# Nanobody swaps against a Streptomyces 2'-5' RNA ligase family protein

The target was a 2'-5' RNA ligase family protein from Streptomyces.

Target sequence: MTEQLSARQDGPAEEDGWGDRAGDTALTIPLPALDPLVTTGIRAHATVLYPFLPLVRVRPGSADPDGADTTLRALFASHAPFTLRFAAFREEPGVLFLAPEPPGPLAALTDAVRARWPEAVPYRGIFGPEGLDPHVTVAHGEEFGAVRARLAPALPVACHVTGVRLIVHDGHTWRDRLTYRLGGPARLR

Starting nanobody (numbered sequentially, not by an antibody scheme): EVQLVESGGGLVQAGGSLRLFCAASGFSISNYFMAWLRQAPGKRREWVAMINMRGYTTYADSVKDRFTISRDNAKNTVSLQMNSLKPEDTAIYFCAALVWLGITGSFSVTHWGQGTQVTVSS

Backbone model:
Amino acid sequence: MTEQLSARQDGPAEEDGWGDRAGDTALTIPLPALDPLVTTGIRAHATVLYPFLPLVRVRPGSADPDGADTTLRALFASHAPFTLRFAAFREEPGVLFLAPEPPGPLAALTDAVRARWPEAVPYRGIFGPEGLDPHVTVAHGEEFGAVRARLAPALPVACHVTGVRLIVHDGHTWRDRLTYRLGGPARLR
Amino acid sequence: EVQLVESGGGLVQAGGSLRLFCAASGFSISNYFMAWLRQAPGKRREWVAMINMRGYTTYADSVKDRFTISRDNAKNTVSLQMNSLKPEDTAIYFCAALVWLGITGSFSVTHWGQGTQVTVSS
Repeated sequence: MTEQLSARQDGPAEEDGWGDRAGDTALTIPLPALDPLVTTGIRAHATVLYPFLPLVRVRPGSADPDGADTTLRALFASHAPFTLRFAAFREEPGVLFLAPEPPGPLAALTDAVRARWPEAVPYRGIFGPEGLDPHVTVAHGEEFGAVRARLAPALPVACHVTGVRLIVHDGHTWRDRLTYRLGGPARLR
Repeated sequence: EVQLVESGGGLVQAGGSLRLFCAASGFSISNYFMAWLRQAPGKRREWVAMINMRGYTTYADSVKDRFTISRDNAKNTVSLQMNSLKPEDTAIYFCAALVWLGITGSFSVTHWGQGTQVTVSS
């Protein structure tokens, strides 16, 4: 009997400033090779920046030089594709996760986006001003011994990253919108 | 038997203060986000305050600077200090334990309390 919290519908919903609303966006990296390891019911991913700017400011798919879409395309094109290795589980209170090796390429994408749009505060501040280090959530709970033992034989996993996905909230759920391709020197196969 | 039990509600005059308590049994709150939500008559339930496992907090705009959420993991309790109360704060207040499901899942409420009534008279 799980109930998701959502933005309030009574009165002006935007006054709360909480929860995801229609037109909210985020930048993520899907990692489907890790899907079998994730027990949360949500496909495996790493977050570049959540939340990002409202959709009206991004204007995806247009050549509008005033929209963030044009800037994001150029920004991500200046970063080369990279490979992330996931070799060991990590724990924090309430969560089991995987940390990418090396963490730098993913962190660099976040840093670049945050430098351009400092008004996009990671996780609305619920994890502090710097948000979270690069990670992939595997499970929630109080004890992880059995889950770690069951999943450990699937590690290590390598994921090749070639793009960053823009997702948009429709008022009910997050929907994929488009993928910004990474560019620069193509050294990886 | 997992329970969250709220207490401390009551009748208070506008401008007054009230402190709500939430006691958890059957599980440890240390691994959960804890939140207070409220529901006024005829209205949908809304977020009031949330506190993560490390003590970071966020508040609804309507209660910011008047309400303070805190947690005591050793006593397995959460509290909500409510100052400068207004008639529009009148509601049933619920304590909840939540997990973060990631961006595409938002929060999932894993345990609810039964609620405590707060009534603010003008």

All structures and binding effects here were computed by a model rather than measured.

## Trial 1: S108K

Binding after S108K was predicted to be stronger. Neither serine nor lysine at this CDR3 position made a lasting contact with the target, so there was no direct explanation. The nanobody shifted, bringing its L101 against target H140, while its N31 stopped packing against target G94 and its I103 left target A26. This variant became the template, meaning the best design so far and the base for further swaps.

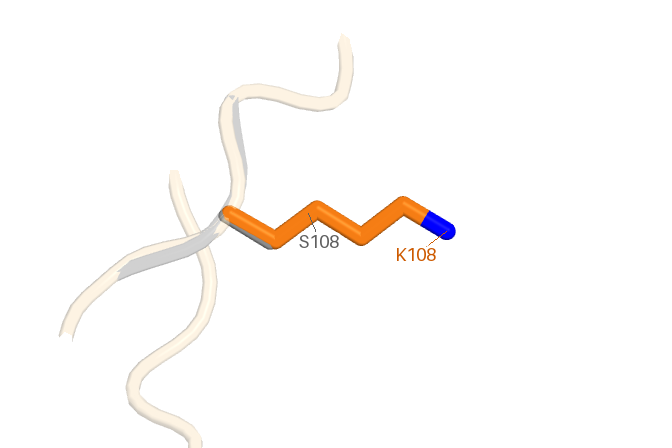
S108K with the old binder overlaid on the new pose, old side chain in gray and new in orange, and no target residue (otherwise blue) near enough to draw. Here and below, any dashes link polar atoms that lie close in one sampled model; some don't hold up in repeat predictions, and the text doesn't count them.

## Trial 2: W100L/S106N

The model's output for W100L/S106N was impaired binding. In CDR3, W100 had rested against three target aromatics, Y50, Y123 and F127. Leucine kept the latter two and the backbone hydrogen bond to target H140, but lost Y50. Binder position 106 only grazed the target before and after. The smaller hydrophobic surface at 100 was a plausible cause, although the swaps were not separated. Neither was kept.

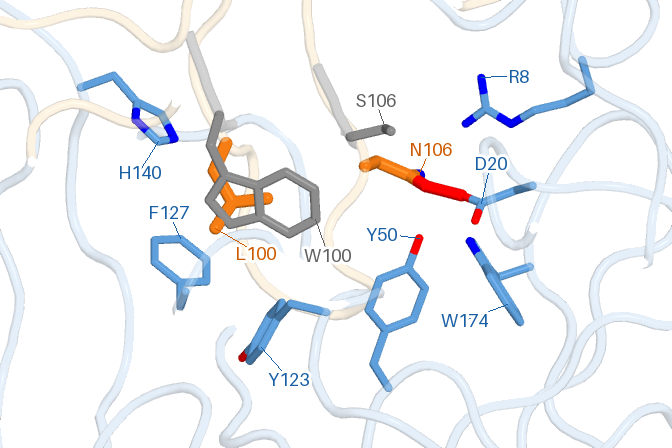
W100L/S106N with target residues including D20, Y50, Y123, F127 and H140.

## Trial 3: L101V/S106L

Relative to the template, L101V/S106L was predicted to be detrimental to binding. L101 in CDR3 had leaned on target H140 and hydrogen-bonded to it through the backbone, whereas the shorter valine only brushed target I42 and H140. Leucine at binder position 106 found little besides the target's acidic D20, a poor partner for a greasy side chain. Either swap could have hurt, and the template stayed.

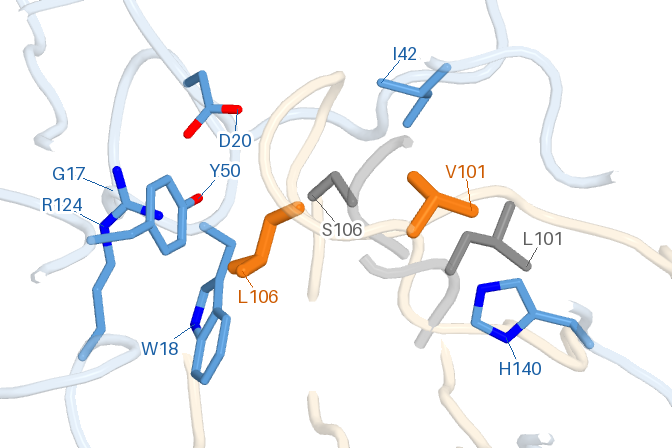
L101V/S106L with target residues including G17, W18, D20, I42 and H140.

## Trial 4: V99L/T104L

V99L/T104L versus the template gave the variant a large advantage in predicted binding. In CDR3, T104 had contacted only target W174, while leucine reached target L5, Y50 and W174. The pose moved, and binder I103 picked up target T137. Binder position 99 had no consistent contact either way. Better hydrophobic packing against the two aromatic rings seemed the likeliest explanation, but the result belonged to the pair, and both swaps entered the template.

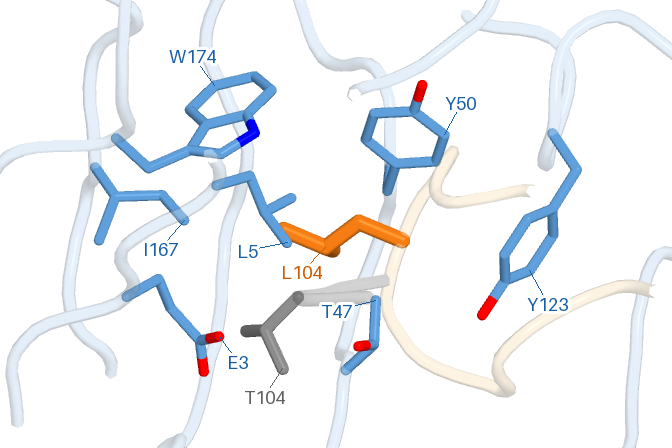
T104L, with the old binder overlaid on the new pose, among target residues including L5, Y50 and W174.

## Trial 5: L101R/I103N

L101R/I103N was a predicted gain for binding. Both CDR3 swaps added a hydrogen bond to a strand histidine of the target. Arginine bonded to H140 while still lying against it, and asparagine bonded to H45, keeping isoleucine's contact with target I42 but giving up T40 and T137.

In the adjusted pose, binder G105 formed a backbone-to-backbone hydrogen bond with target W18, and binder M53 and K108 met target P93 and E14, respectively. Histidine can donate or accept hydrogen bonds, which may be why polar partners suited this patch. Both swaps were carried forward.

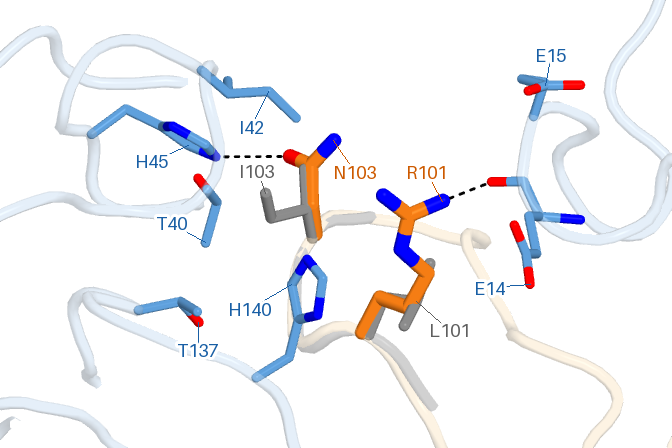
L101R/I103N with target residues including T40, I42, H45, T137 and H140.

## Trial 6: W100Q/R101N

Binding after W100Q/R101N was computed to be much weaker. Binder W100 by now sat against target F127, L132 and H135, and glutamine exchanged all of them for H140. Asparagine at 101 lost arginine's hydrogen bond and hardly reached that histidine. The backbone bond from binder G102 to target T137 also disappeared as the pose changed. Two smaller polar residues probably could not hold CDR3 in place, and both were dropped.

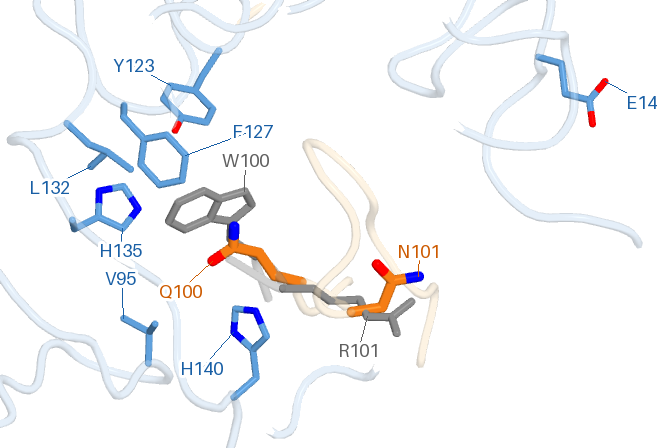
W100Q/R101N with target residues including F127, L132, H135 and H140.

## Trial 7: Y56K/R101H

For Y56K/R101H, the model reported severely impaired binding. Y56 in CDR2 had lain along the target loop from I126 to P129, where lysine touched only G128. A flexible, charged chain is generally a poor substitute for a flat ring. Histidine at binder position 101 stayed against target H140 without the hydrogen bond, and binder K108 lost target E14. Both swaps may have contributed, and the template was unchanged.

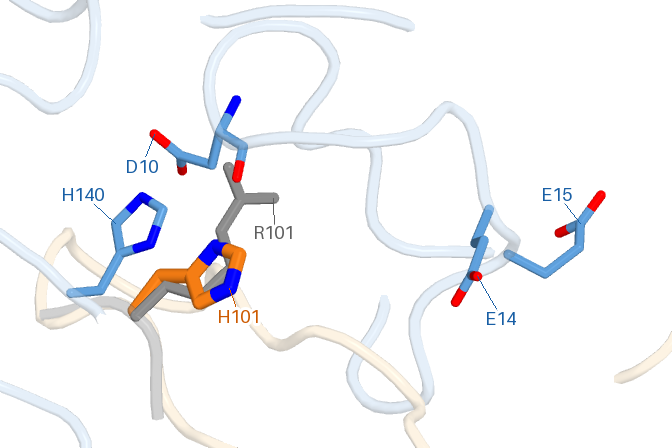
R101H with target D10, E14, E15 and H140.

## Trial 8: N31D/G102L

Compared with the template, N31D/G102L was expected to harm binding. In CDR1, aspartate lost the contact N31 had made with target P93. In CDR3, leucine added packing against target V95, F97 and H135 and kept the backbone bond to T137. However, the nanobody moved, separating its M53, W100 and N103 from target P93, L132 and I42, respectively. Making room for leucine may have cost more than it returned. The pair was set aside.

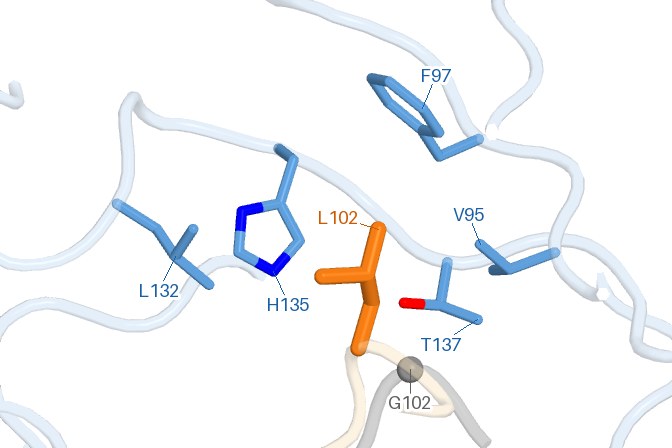
G102L with target V95, F97, L132, H135 and T137.

## Trial 9: G102L

G102L alone versus the template left the template far ahead in predicted binding. Leucine touched target V95, F97, H135 and T137, but the backbone hydrogen bond to T137 was gone. The backbone bond to target Y50 also passed from binder G105 to L104. Glycine's small size and flexibility probably let CDR3 sit closely here. The contacts did not fully explain the milder loss alongside N31D, though that variant had kept the T137 bond. Glycine stayed.

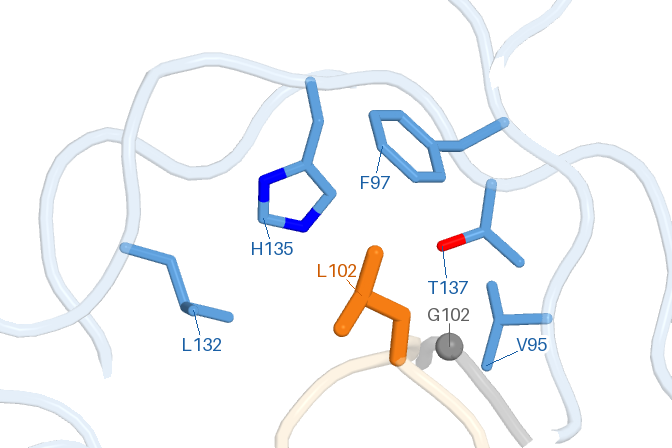
G102L on its own, with target V95, F97, L132, H135 and T137.

## Trial 10: T57M/W100L

T57M/W100L was a large loss for modelled binding. Position 57 in CDR2 only skimmed the target with either side chain. Leucine at binder position 100 held on to target F127 but not L132 or H135, and the hydrogen bonds from binder R101 and G102 to target H140 and T137 went too. Although T57M was not tested alone, this suggested that position 100 needed tryptophan's broad ring as well as hydrophobicity. Neither swap was adopted.

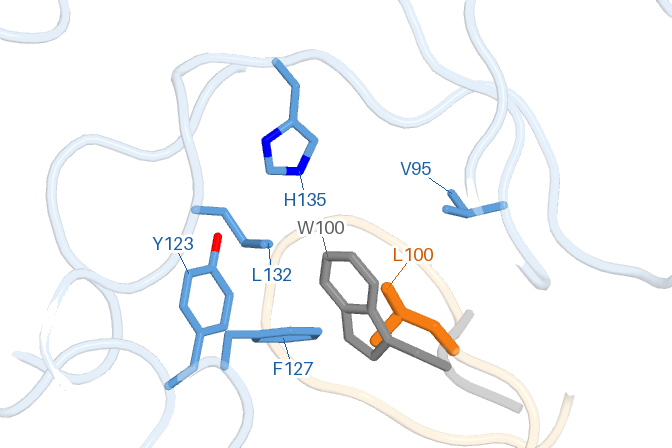
W100L with target V95, Y123, F127, L132 and H135.

## Trial 11: T58N/R101L

Binding after T58N/R101L was predicted to be about the same. In CDR2, asparagine kept threonine's contact with target W18 and its hydrogen bond to the target R124 backbone. It traded packing against R124 and I126 for a hydrogen bond to W18. Leucine at binder position 101 lost the bond to target H140 but lay against H140 and E14. The swaps may each have been harmless, or may have offset one another. The template was retained.

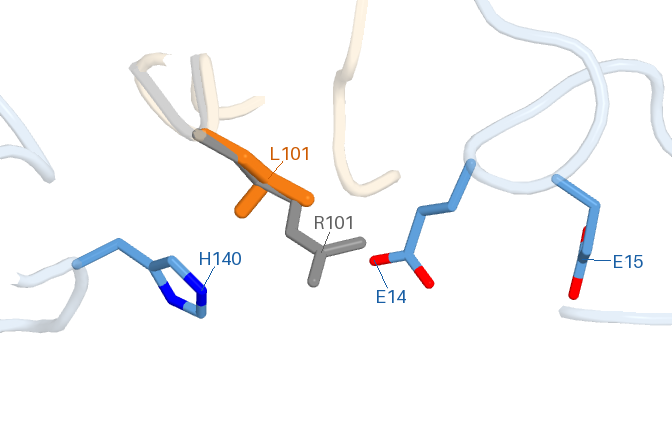
R101L with target E14, E15 and H140.

## Trial 12: I51D/Y56Q

The model's verdict on I51D/Y56Q was greatly impaired binding. Glutamine kept only target G128 from the loop that binder Y56 had covered. I51, also in CDR2, had made just a glancing contact with target I126, and aspartate made no stable one. Binder F107 also lost target W18. Removing the tyrosine ring was a likely factor, but position 51 usually faces the nanobody core, where a charge could have unsettled CDR2. Both swaps were discarded.

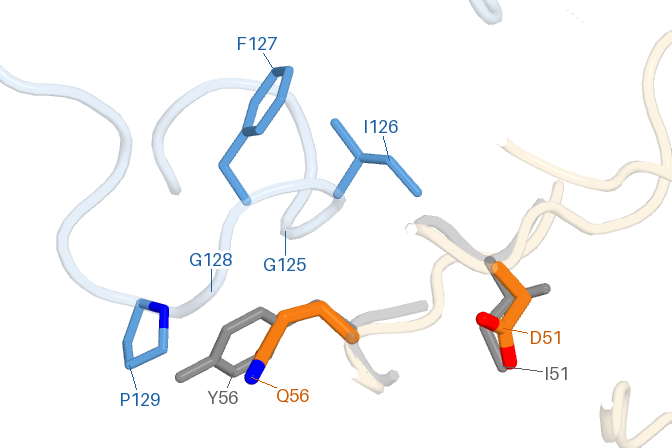
I51D/Y56Q with target G125, I126, F127, G128 and P129.

## Trial 13: W100I/L104V

Relative to the template, W100I/L104V was predicted to be highly detrimental to binding. Isoleucine left tryptophan's site at target F127, L132 and H135 and settled against H140. Valine lost leucine's packing with target Y50 and W174, making only faint contact with Y50 and Y123. Binder G102 also lost its bond to target T137. Shrinking two CDR3 anchors together probably loosened the loop, and the template stood.

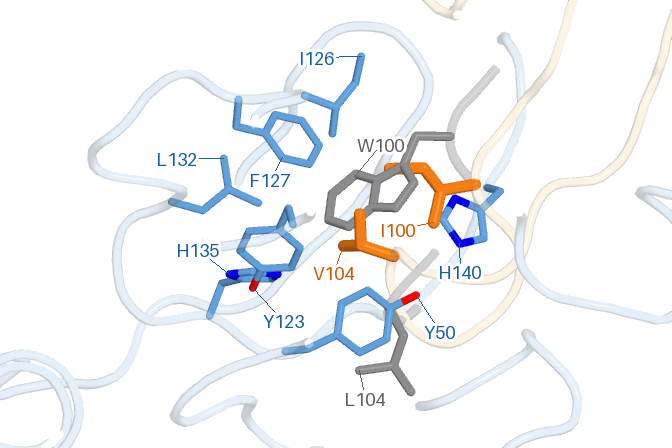
W100I/L104V with target residues including Y50, Y123, F127, L132, H135 and H140.

## Trial 14: Y56I/L99M

Between Y56I/L99M and the template, computed binding favored the template. Isoleucine in CDR2 retained target I126 and G128 but lost F127 and P129. Methionine in CDR3 made firmer contact with target P93 than leucine had, while binder K108 lost target E14. The drop was smaller than in the variants with lysine or glutamine at 56, perhaps because isoleucine preserved some hydrophobic packing, though the accompanying swaps differed. Neither swap was kept.

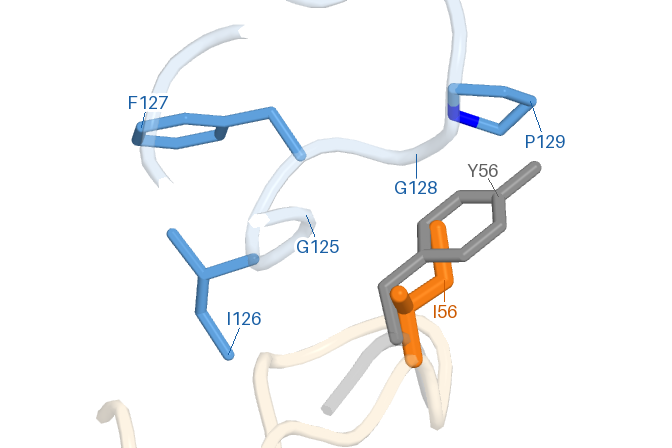
Y56I with target G125, I126, F127, G128 and P129.

## Trial 15: L104I

L104I was a predicted loss for binding. Both isomers sat against target Y50 and W174, so the contacts at this CDR3 position did not explain the difference. Elsewhere, binder M53 lost target P93 and binder R101 gained a backbone bond to target H140. Since this swap came alone, shape appeared to matter: isoleucine branches next to the backbone, like threonine and valine, and may have fitted the rings less well. Leucine remained.

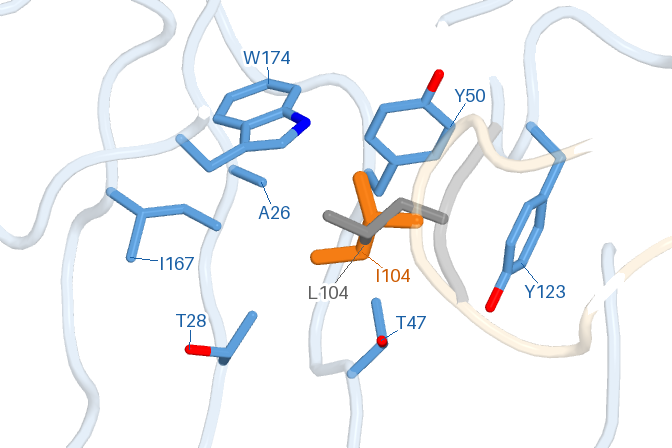
L104I with target residues including T47, Y50, I167 and W174.

## Trial 16: R101L/L104I

Binding after R101L/L104I was modelled as weaker. Isoleucine again contacted target Y50 and W174, and leucine at 101 rested on target H140, bonding to it through the backbone. Nearby in CDR3, N103 and G105 lost their hydrogen bonds to target H45 and Y50. The outcome resembled L104I alone, so R101L apparently neither rescued it nor added much harm. The template did not change.

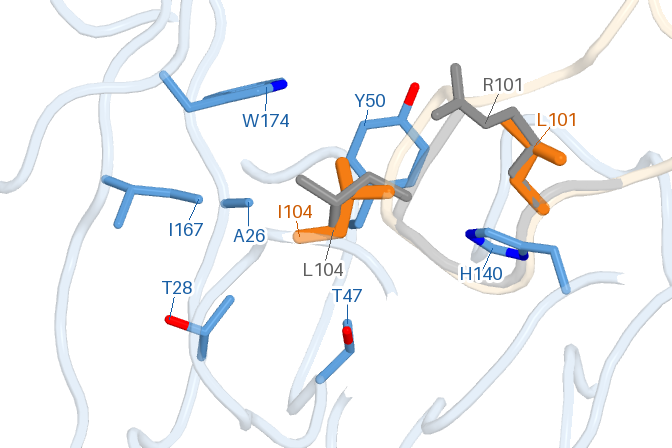
R101L/L104I with target residues including Y50, H140 and W174.

## Trial 17: N103Y/F107M

For N103Y/F107M, the model returned strongly impaired binding. Tyrosine spread across target I42, H45, I167 and W174 but lacked asparagine's hydrogen bond to H45. Methionine, also in CDR3, touched target W18 as phenylalanine had. The pose changed, and the bonds from binder R101 and G102 to target H140 and T137 were lost. The bulky tyrosine may have displaced the loop, although a cost from F107M could not be excluded. The pair was not kept.

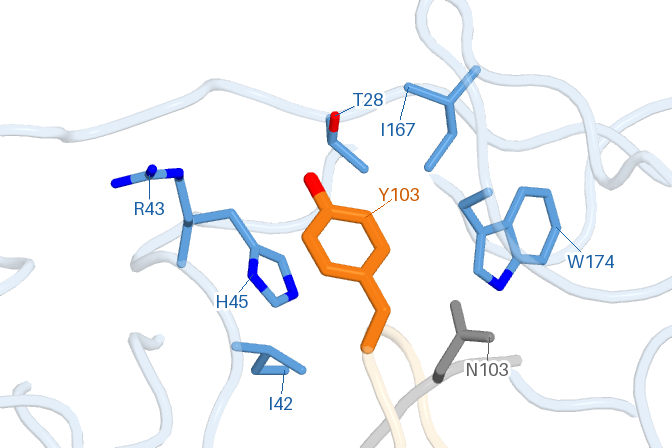
N103Y, with the old binder overlaid on the new pose, among target residues including I42, H45, I167 and W174.

## The best design and what the predictions favored

The best design was the template from trial 5, carrying V99L/L101R/I103N/T104L/S108K. It was predicted to bind far better than the start, with a confidently modelled interface.

Final sequence: EVQLVESGGGLVQAGGSLRLFCAASGFSISNYFMAWLRQAPGKRREWVAMINMRGYTTYADSVKDRFTISRDNAKNTVSLQMNSLKPEDTAIYFCAALLWRGNLGSFKVTHWGQGTQVTVSS

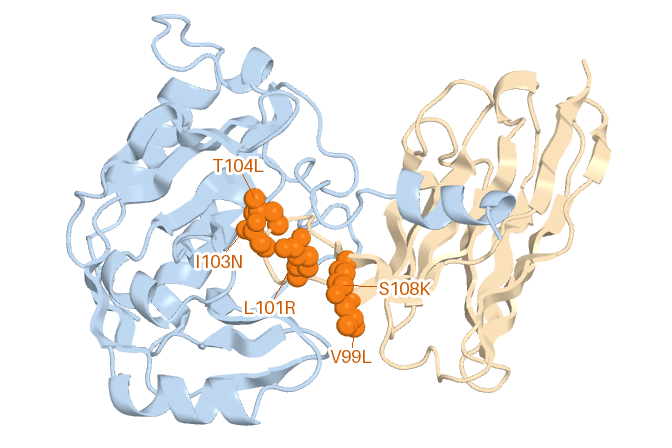
The whole final complex, with the target pale blue, the binder pale orange and the side chains that differ from the start as orange spheres.

The predictions favored large aromatics at binder positions 56 and 100. Y56 covered the target's I126 to P129 loop, and W100 met target F127, L132 and H135. Every variant replacing either fared worse, though each carried a second swap. Leucine was preferred at binder position 104, against target Y50 and W174, where even isoleucine fell short. Binder F33, W47, M50, T58 and F107 supplied further packing around target W18, I126 and F127.

Between the CDR3 anchors, the model favored close hydrogen bonding: glycine at 102 for the backbone bond to target T137, and a compact polar residue, asparagine, at 103 for target H45. Binder position 101 seemed to need enough reach to lie against target H140. Arginine did so, and leucine was comparable when paired with T58N.

The changes to avoid, by these predictions, were shrinking the aromatic anchors, branching next to the backbone at 104, and adding bulk at 102 or probably 103. Extra packing at those last two positions did not make up for a disturbed CDR3, and every variant that lost the bond from binder position 102 to target T137 showed a large drop in predicted binding.